# Shaping an antibody against human NOM1

An aspartate on one helix of human nucleolar MIF4G domain-containing protein 1 (NOM1) sits between leucines and lysines, offering an antibody both charge and greasy surface within a few turns. Here a script mutates an antibody Fv directed at that site, always building on the best design so far. All structures and binding outcomes come from computation, not experiment.

NOM1 target: KKHVKGLLNRLSEPNMASISGQLEELYMAHSRKDMNDTLTSALMGACVTASAMPSRLMMEHVLLVSILHHTVGIEVGAHFLEAVVRKFDAIYKYGSEGKECDNLFTVIAHLYNFHVVQSLLIFDILKKLIGTFTEKDIELILLMLKNVGFSLRKDDALSLKELITEAQTKASGAGSEFQDQTRIRFMLETMLALKNND

Starting Fv: VH: QVQLVQSGAEVKKPGSSVKVSCKASGYTFDSYAMHWVRQAPGQGLEWIGRIIPIFDTANYNQKFKGRATITADKSTSTAYMELSSLRSEDTAVYYCARDRLYSGSYFDYWGQGTLVTVSS VL: QIQLTQSPSSLSASVGDRVTITCSASSSVHYMYWYQQKPGKAPKAWIYYASSLESGVPSRFSGSGSGTDYTLTISSLQPEDFATYYCQQYHRYPYTFGGGTKVEIK

Structure prediction before any mutation:
Amino acid sequence: KKHVKGLLNRLSEPNMASISGQLEELYMAHSRKDMNDTLTSALMGACVTASAMPSRLMMEHVLLVSILHHTVGIEVGAHFLEAVVRKFDAIYKYGSEGKECDNLFTVIAHLYNFHVVQSLLIFDILKKLIGTFTEKDIELILLMLKNVGFSLRKDDALSLKELITEAQTKASGAGSEFQDQTRIRFMLETMLALKNND
Amino acid sequence: QVQLVQSGAEVKKPGSSVKVSCKASGYTFDSYAMHWVRQAPGQGLEWIGRIIPIFDTANYNQKFKGRATITADKSTSTAYMELSSLRSEDTAVYYCARDRLYSGSYFDYWGQGTLVTVSS
Amino acid sequence: QIQLTQSPSSLSASVGDRVTITCSASSSVHYMYWYQQKPGKAPKAWIYYASSLESGVPSRFSGSGSGTDYTLTISSLQPEDFATYYCQQYHRYPYTFGGGTKVEIK
Repeated sequence: KKHVKGLLNRLSEPNMASISGQLEELYMAHSRKDMNDTLTSALMGACVTASAMPSRLMMEHVLLVSILHHTVGIEVGAHFLEAVVRKFDAIYKYGSEGKECDNLFTVIAHLYNFHVVQSLLIFDILKKLIGTFTEKDIELILLMLKNVGFSLRKDDALSLKELITEAQTKASGAGSEFQDQTRIRFMLETMLALKNND
Repeated sequence: QVQLVQSGAEVKKPGSSVKVSCKASGYTFDSYAMHWVRQAPGQGLEWIGRIIPIFDTANYNQKFKGRATITADKSTSTAYMELSSLRSEDTAVYYCARDRLYSGSYFDYWGQGTLVTVSS
Repeated sequence: QIQLTQSPSSLSASVGDRVTITCSASSSVHYMYWYQQKPGKAPKAWIYYASSLESGVPSRFSGSGSGTDYTLTISSLQPEDFATYYCQQYHRYPYTFGGGTKVEIK
């Protein structure tokens, strides 16, 4: 566990191949379960904090997961994704101070961009946020679209169109609950720009 | 050990409904998507839909529009698939199958199947 | 929806033969998955990510392809390979399977 934390602390794009290679060697020397538990625990500790994490550093950590997922085995990504989704669900339901939710959302976005998860999960999350439609939900929708919007359009334009329709319907019915309609309008404009490939 | 144990075979009349259960054990149930797939006698496989229990969201093949309902009970680790307005062409073996990555990497564990026969 | 056309629908071959099964998608998909199903049994995961063998799958099996055209190959057919093989896509709703290829041993 200390060795895995040490490798993660040194991780960067120039040394990605060296770090991933050392982790692959550890996977060969230890049980897959012990390595998956250790790696997932260390990555969660590094990426899911109350403070904002530098965008590039988080991306590099998630890229490492994607590399190992494809070189060591599918269970690497699956184990990490299970932890991420369970943590997101807990934080979203019960709240947290700081940036934990935003950081988890960004991790999920990078997992999608690096082909560990597919668009279905992203659409399910977005549909849930549209269904509850709070000010926090709108900001999380915007965060996700900022990170993956064009990729979603490319992968499944039909599901994106359906999502936009749901958002428009919800926005038209929710006007009296918000003191500032600017963020709702911006969300709808962002969605329409994605639909129109702008 | 991961196990998916389905309810027993059923014989139904046209126009009725059937509800098939799939009890999961050996893993954290709500952390994995559960899919339903059917196979008519001598035929191929057809995806019905799936549920992601942690989000309590289900999605369906449009072919089953308005007839299929997929639910999950997290407290009993059991998924259900209900098909209404049954027709003779709904005669098939119905399988539940676990999806490791939520986004459909592949179905790594399958239930034993439940034969549903629809005849007058 | 994305249609998957498998070819052939059935084949009969001798032990030791090289067997190739094709799966053609109506539009481009990211990856293809393959299942083996024996009579009276549920399907088994066989090949994932187009070319990666599931644990326990003999090395005589291989998968290849990208975009719309994918293959499953058995380099030297064995008696235990008698089964029906299905391809599957997870690219778009609804998820779909090929019609299957039944492999029979002469």

Antibody residues are marked VH or VL, and unmarked residues belong to NOM1. Numbering runs sequentially along each chain rather than following an antibody scheme.

Step 1. Q: VL Y93 in CDR-L3 rests against L120. What does VL Y93M do? A: Computed binding is about the same, so the starting design stays. Methionine only grazes L120, the pose shifts, and VH R50 loses its salt bridge to D124. New contacts from CDR-H3 may compensate.

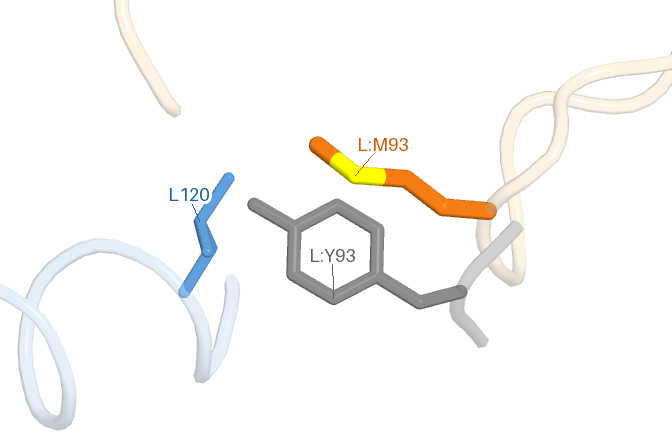
VL Y93M beside L120, with the old side chain gray, the new one orange and the target blue. These views use one predicted model apiece and draw its polar contacts as dashes; the text counts only contacts that most of the models share.

Step 2. Q: VL Y95, in the same loop, also leans on L120. How does VL Y95L fare? A: It ranks better and is kept. Leucine hardly reaches L120, but VL Y90 now settles against it, and VL H30 hydrogen-bonds to D155. The smaller side chain may give its neighbors room to fit.

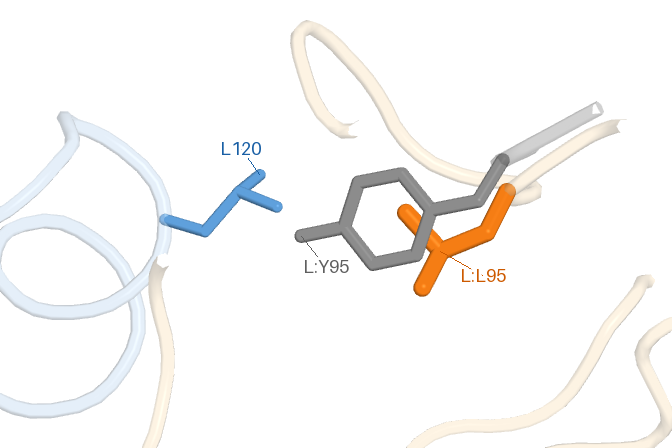
VL Y95L beside L120.

Step 3. Q: VH D30 in CDR-H1 forms a salt bridge with R86. What comes of lengthening it with VH D30E? A: Predicted binding holds level, and the mutation is dropped. Glutamate makes the same bridge, suggesting that either acid has enough reach.

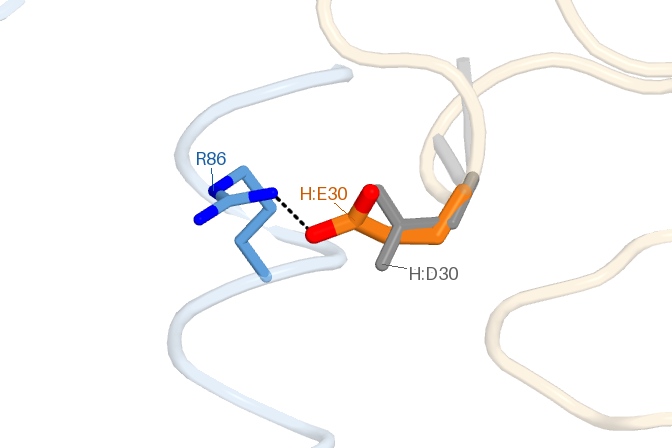
VH D30E beside R86.

Step 4. Q: VH T57 in CDR-H2 has no lasting contact with NOM1. What happens with VH T57Y? A: Computed binding goes up, making this the best design so far. Tyrosine lies against D124, K127 and K128, while VH N59 gains a hydrogen bond to D124. The ring probably helps by covering unused helix surface, where lysines offer long hydrocarbon stems.

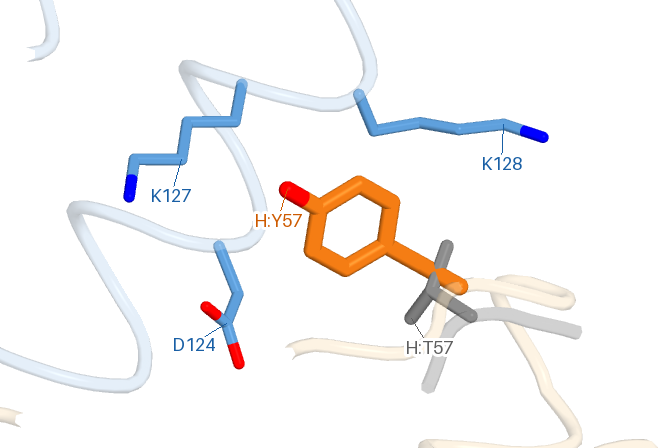
VH T57Y with D124, K127 and K128.

Step 5. Q: VH T28 in CDR-H1 brushes R86, and VH Y57 covers D124, K127 and K128. What about VH T28S with VH Y57I? A: The ranking hardly moves, and neither is kept. Serine hydrogen-bonds to E82 and R86, isoleucine retains D124 and K128, and the VH D30 salt bridge disappears. Gains and losses may cancel.

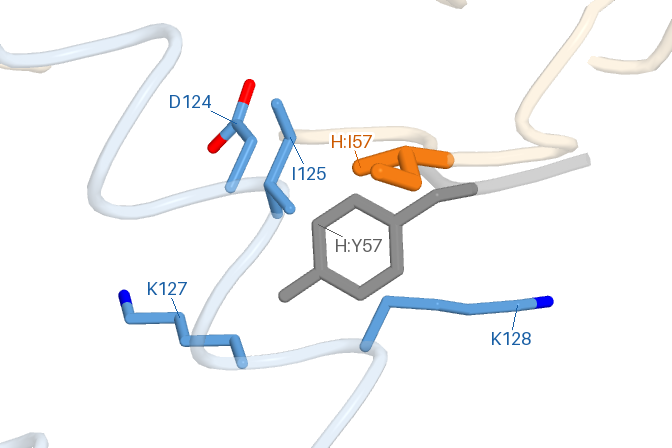
VH Y57I with D124, I125, K127 and K128.

Step 6. Q: VH Y27 makes no stable target contact, VH I54 in CDR-H2 lies on V85, R86 and D89, and VH Y57 covers the D124 patch. How do VH Y27G, I54R and Y57I do together? A: Predicted binding is weaker, and the set is discarded. Glycine stays out of contact, and isoleucine meets D124 and K128. Arginine pairs with D89 but brings positive charge close to R86, which loses its bridge to VH D30. Repulsion is a plausible cause, though the arginine is never tested alone.

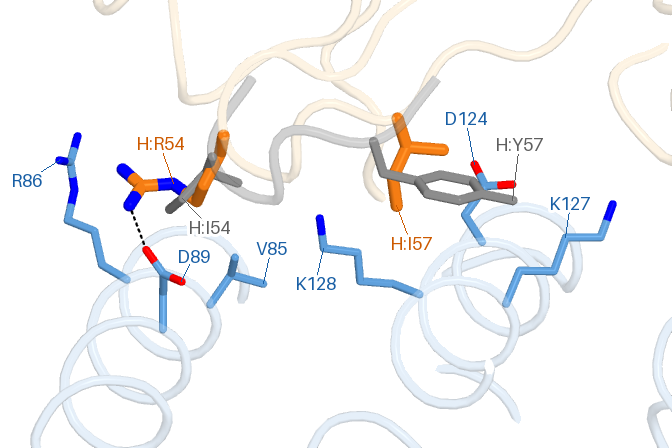
VH I54R and Y57I with V85, R86, D89, D124, K127 and K128.

Step 7. Q: VL H91 in CDR-L3 touches D155 and hydrogen-bonds to its backbone. What if VL H91S accompanies VH Y57T, which takes the ring off the D124 patch? A: The pair ranks worse and is set aside. Threonine still reaches K127 and bonds to the D124 backbone, but serine gives up D155 and merely skims S119 and L120. Losing either the ring or the hold on D155 could account for the drop.

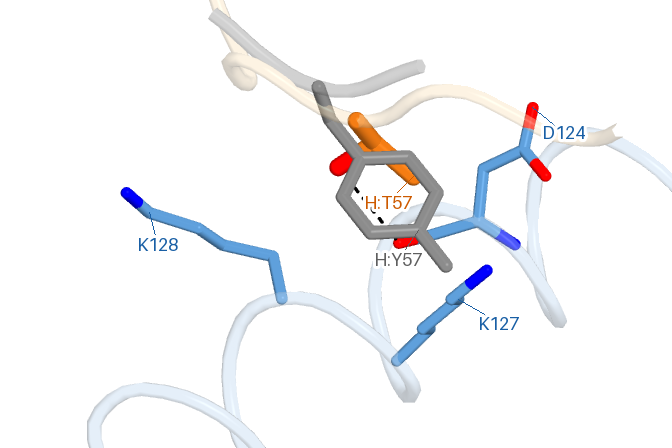
VH Y57T with D124, K127 and K128.

Step 8. Q: VL H30 in CDR-L1 hydrogen-bonds to D155, and VH Y57 still spans D124, K127 and K128. Where do VH Y57V and VL H30N lead? A: Predicted binding is stronger, and both carry forward. Valine keeps only D124, and asparagine scarcely meets D155, so these contacts do not explain the gain. It may arise in CDR-H3, where VH S103 now nestles against V116 and V117.

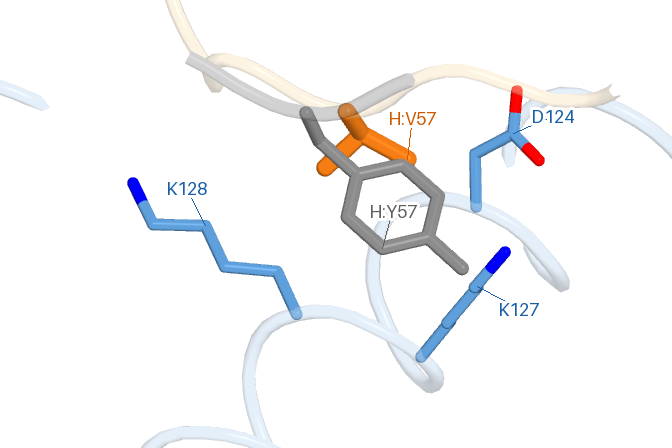
VH Y57V with D124, K127 and K128.

Step 9. Q: VL Y49 in CDR-L2 hydrogen-bonds to H69 and sits against H70 and I74. What does VL Y49A change? A: Computed binding is essentially unchanged, and tyrosine stays. Alanine makes no persistent contact, so the ring looks dispensable here, perhaps because CDR-H2 picks up contacts with K127 and K128.

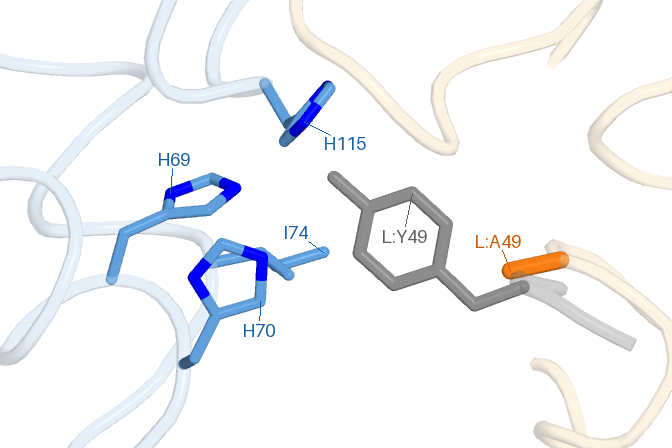
VL Y49A with H69, H70, I74 and H115.

Step 10. Q: VH Y32 in CDR-H1 grazes E82, VH V57 touches D124, and VL Y49 meets H69, H70 and I74. What follows from VH Y32F, VH V57I and VL Y49A? A: Computed binding goes down, so none is kept. Phenylalanine still grazes E82, isoleucine adds K128, and alanine loses touch. VL Y48 also leaves I74, and VL R92 loses its bond to the D155 backbone, so a looser VL grip may be responsible.

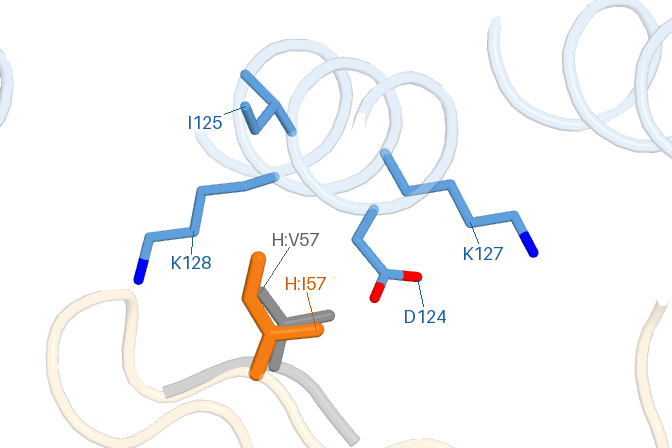
VH V57I with D124, I125, K127 and K128.

Step 11. Q: VH V57 rests on D124, VH S105 in CDR-H3 brushes Q118, and VL N30 brushes D155. How do VH V57T, VH S105P and VL N30H compare? A: This version ranks slightly worse and is dropped. Threonine trades D124 for K127, proline stays marginal at Q118, and histidine finds no steady partner. Lost nonpolar contacts, VH I54 with V85 and VH S103 with V116, may explain the small cost.

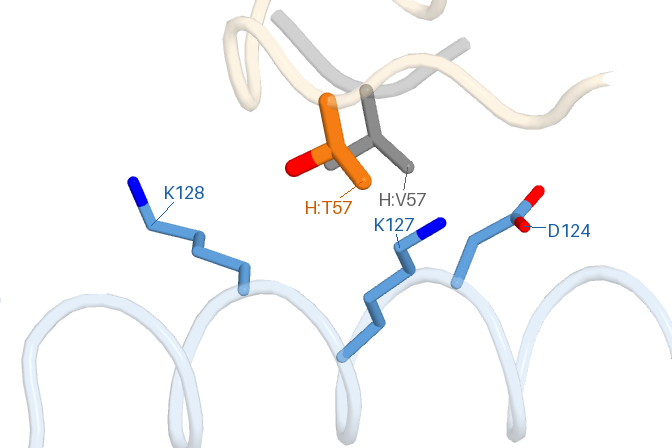
VH V57T with D124, K127 and K128.

Step 12. Q: VH G104 in CDR-H3 only just reaches Q118. What if VH G104H joins VH V57T and VL N30H, at the positions facing D124 and D155? A: Predicted binding is far weaker, and all are rejected. VH H104 hydrogen-bonds along the backbone from H115 to Q118, VH T57 touches K128, and VL H30 bonds to D155. However, VH S31, I54 and F55 lose contacts with E82, R86 and V85, respectively. Since the other mutations also appear in step 11, the likeliest cause is bulk at VH 104 disturbing the wider fit.

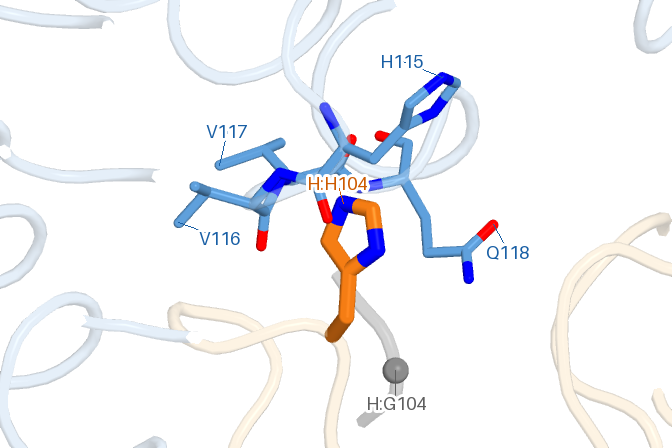
VH G104H with H115, V116, V117 and Q118.

Step 13. Q: VH R100 in CDR-H3 lies against I74, VL Y49 meets H69, H70 and I74, and VH V57 touches D124. What is the effect of VH V57I, VH R100K and VL Y49A? A: The design ranks worse, leaving the best design so far in place. Isoleucine adds K128, but lysine hardly reaches I74 and alanine makes no contact. Thinning the cover over I74 from both chains may be too much.

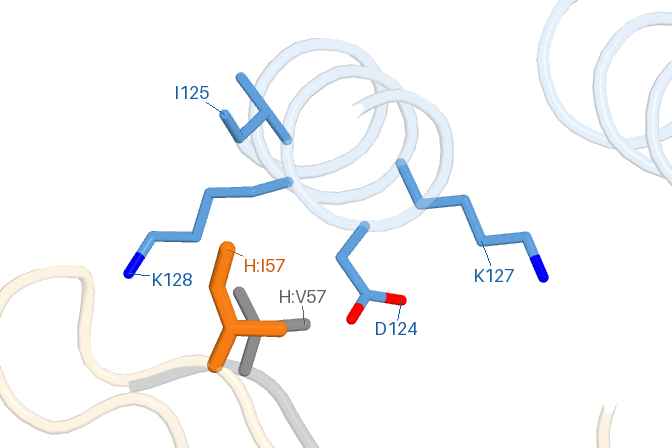
VH V57I with D124, I125, K127 and K128.

Step 14. Q: VH Y27 has no regular target partner, VH V57 touches D124, VH Y106 in CDR-H3 leans on I74, and VL N30 skims D155. What do VH Y27G, V57I and Y106P do alongside VL N30H? A: Computed binding goes up slightly, and the set is kept. Isoleucine spans D124 and K128, histidine hydrogen-bonds to D155, and neither glycine nor proline holds the target. The added contacts or altered loop shapes may help, but no mutation can be singled out.

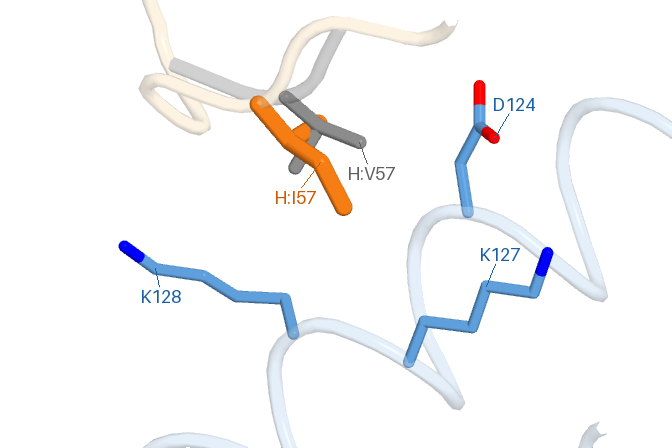
VH V57I with D124, K127 and K128.

The design from step 14 is the overall best. It ranks far better than the start, has a confidently predicted interface, and carries VH Y27G, T57I and Y106P with VL Y95L.

Final Fv: VH: QVQLVQSGAEVKKPGSSVKVSCKASGGTFDSYAMHWVRQAPGQGLEWIGRIIPIFDIANYNQKFKGRATITADKSTSTAYMELSSLRSEDTAVYYCARDRLYSGSPFDYWGQGTLVTVSS VL: QIQLTQSPSSLSASVGDRVTITCSASSSVHYMYWYQQKPGKAPKAWIYYASSLESGVPSRFSGSGSGTDYTLTISSLQPEDFATYYCQQYHRYPLTFGGGTKVEIK

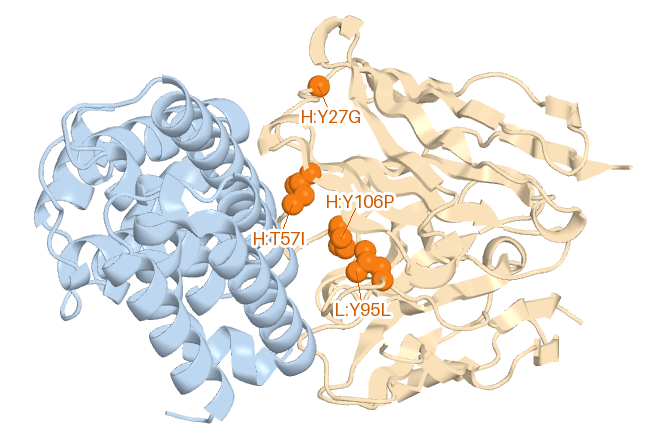
The final complex, with NOM1 pale blue, the Fv pale orange and side chains that differ from the start as orange spheres.

So what does NOM1 want from a binder? Around D124, the predictions favor a salt bridge from VH R50, hydrogen bonds from VH N59 and VL Y93, and a largely hydrophobic side chain at VH 57. Tyrosine, valine and isoleucine each appear there in improved designs, though only tyrosine is tested alone. Near V85, the modelled interface uses nonpolar VH I54 and F55, with either acid at VH 30 facing R86.

On the VL side, the predictions favor leucine over tyrosine at VL 95, aromatic VL Y90 and Y93 against L120, and polar VL H91 and R92 toward D155 and D156. In CDR-H3, they favor small residues by the H115 to Q118 loop, where VH S103 bonds to the backbone.

The warnings all come from combined mutations: the predictions disfavor bulk at VH 104, positive charge beside R86, a return to threonine at VH 57, and stripping several groups from I74 at once. Extra local hydrogen bonds seem to be worth little when the rest of the interface loosens.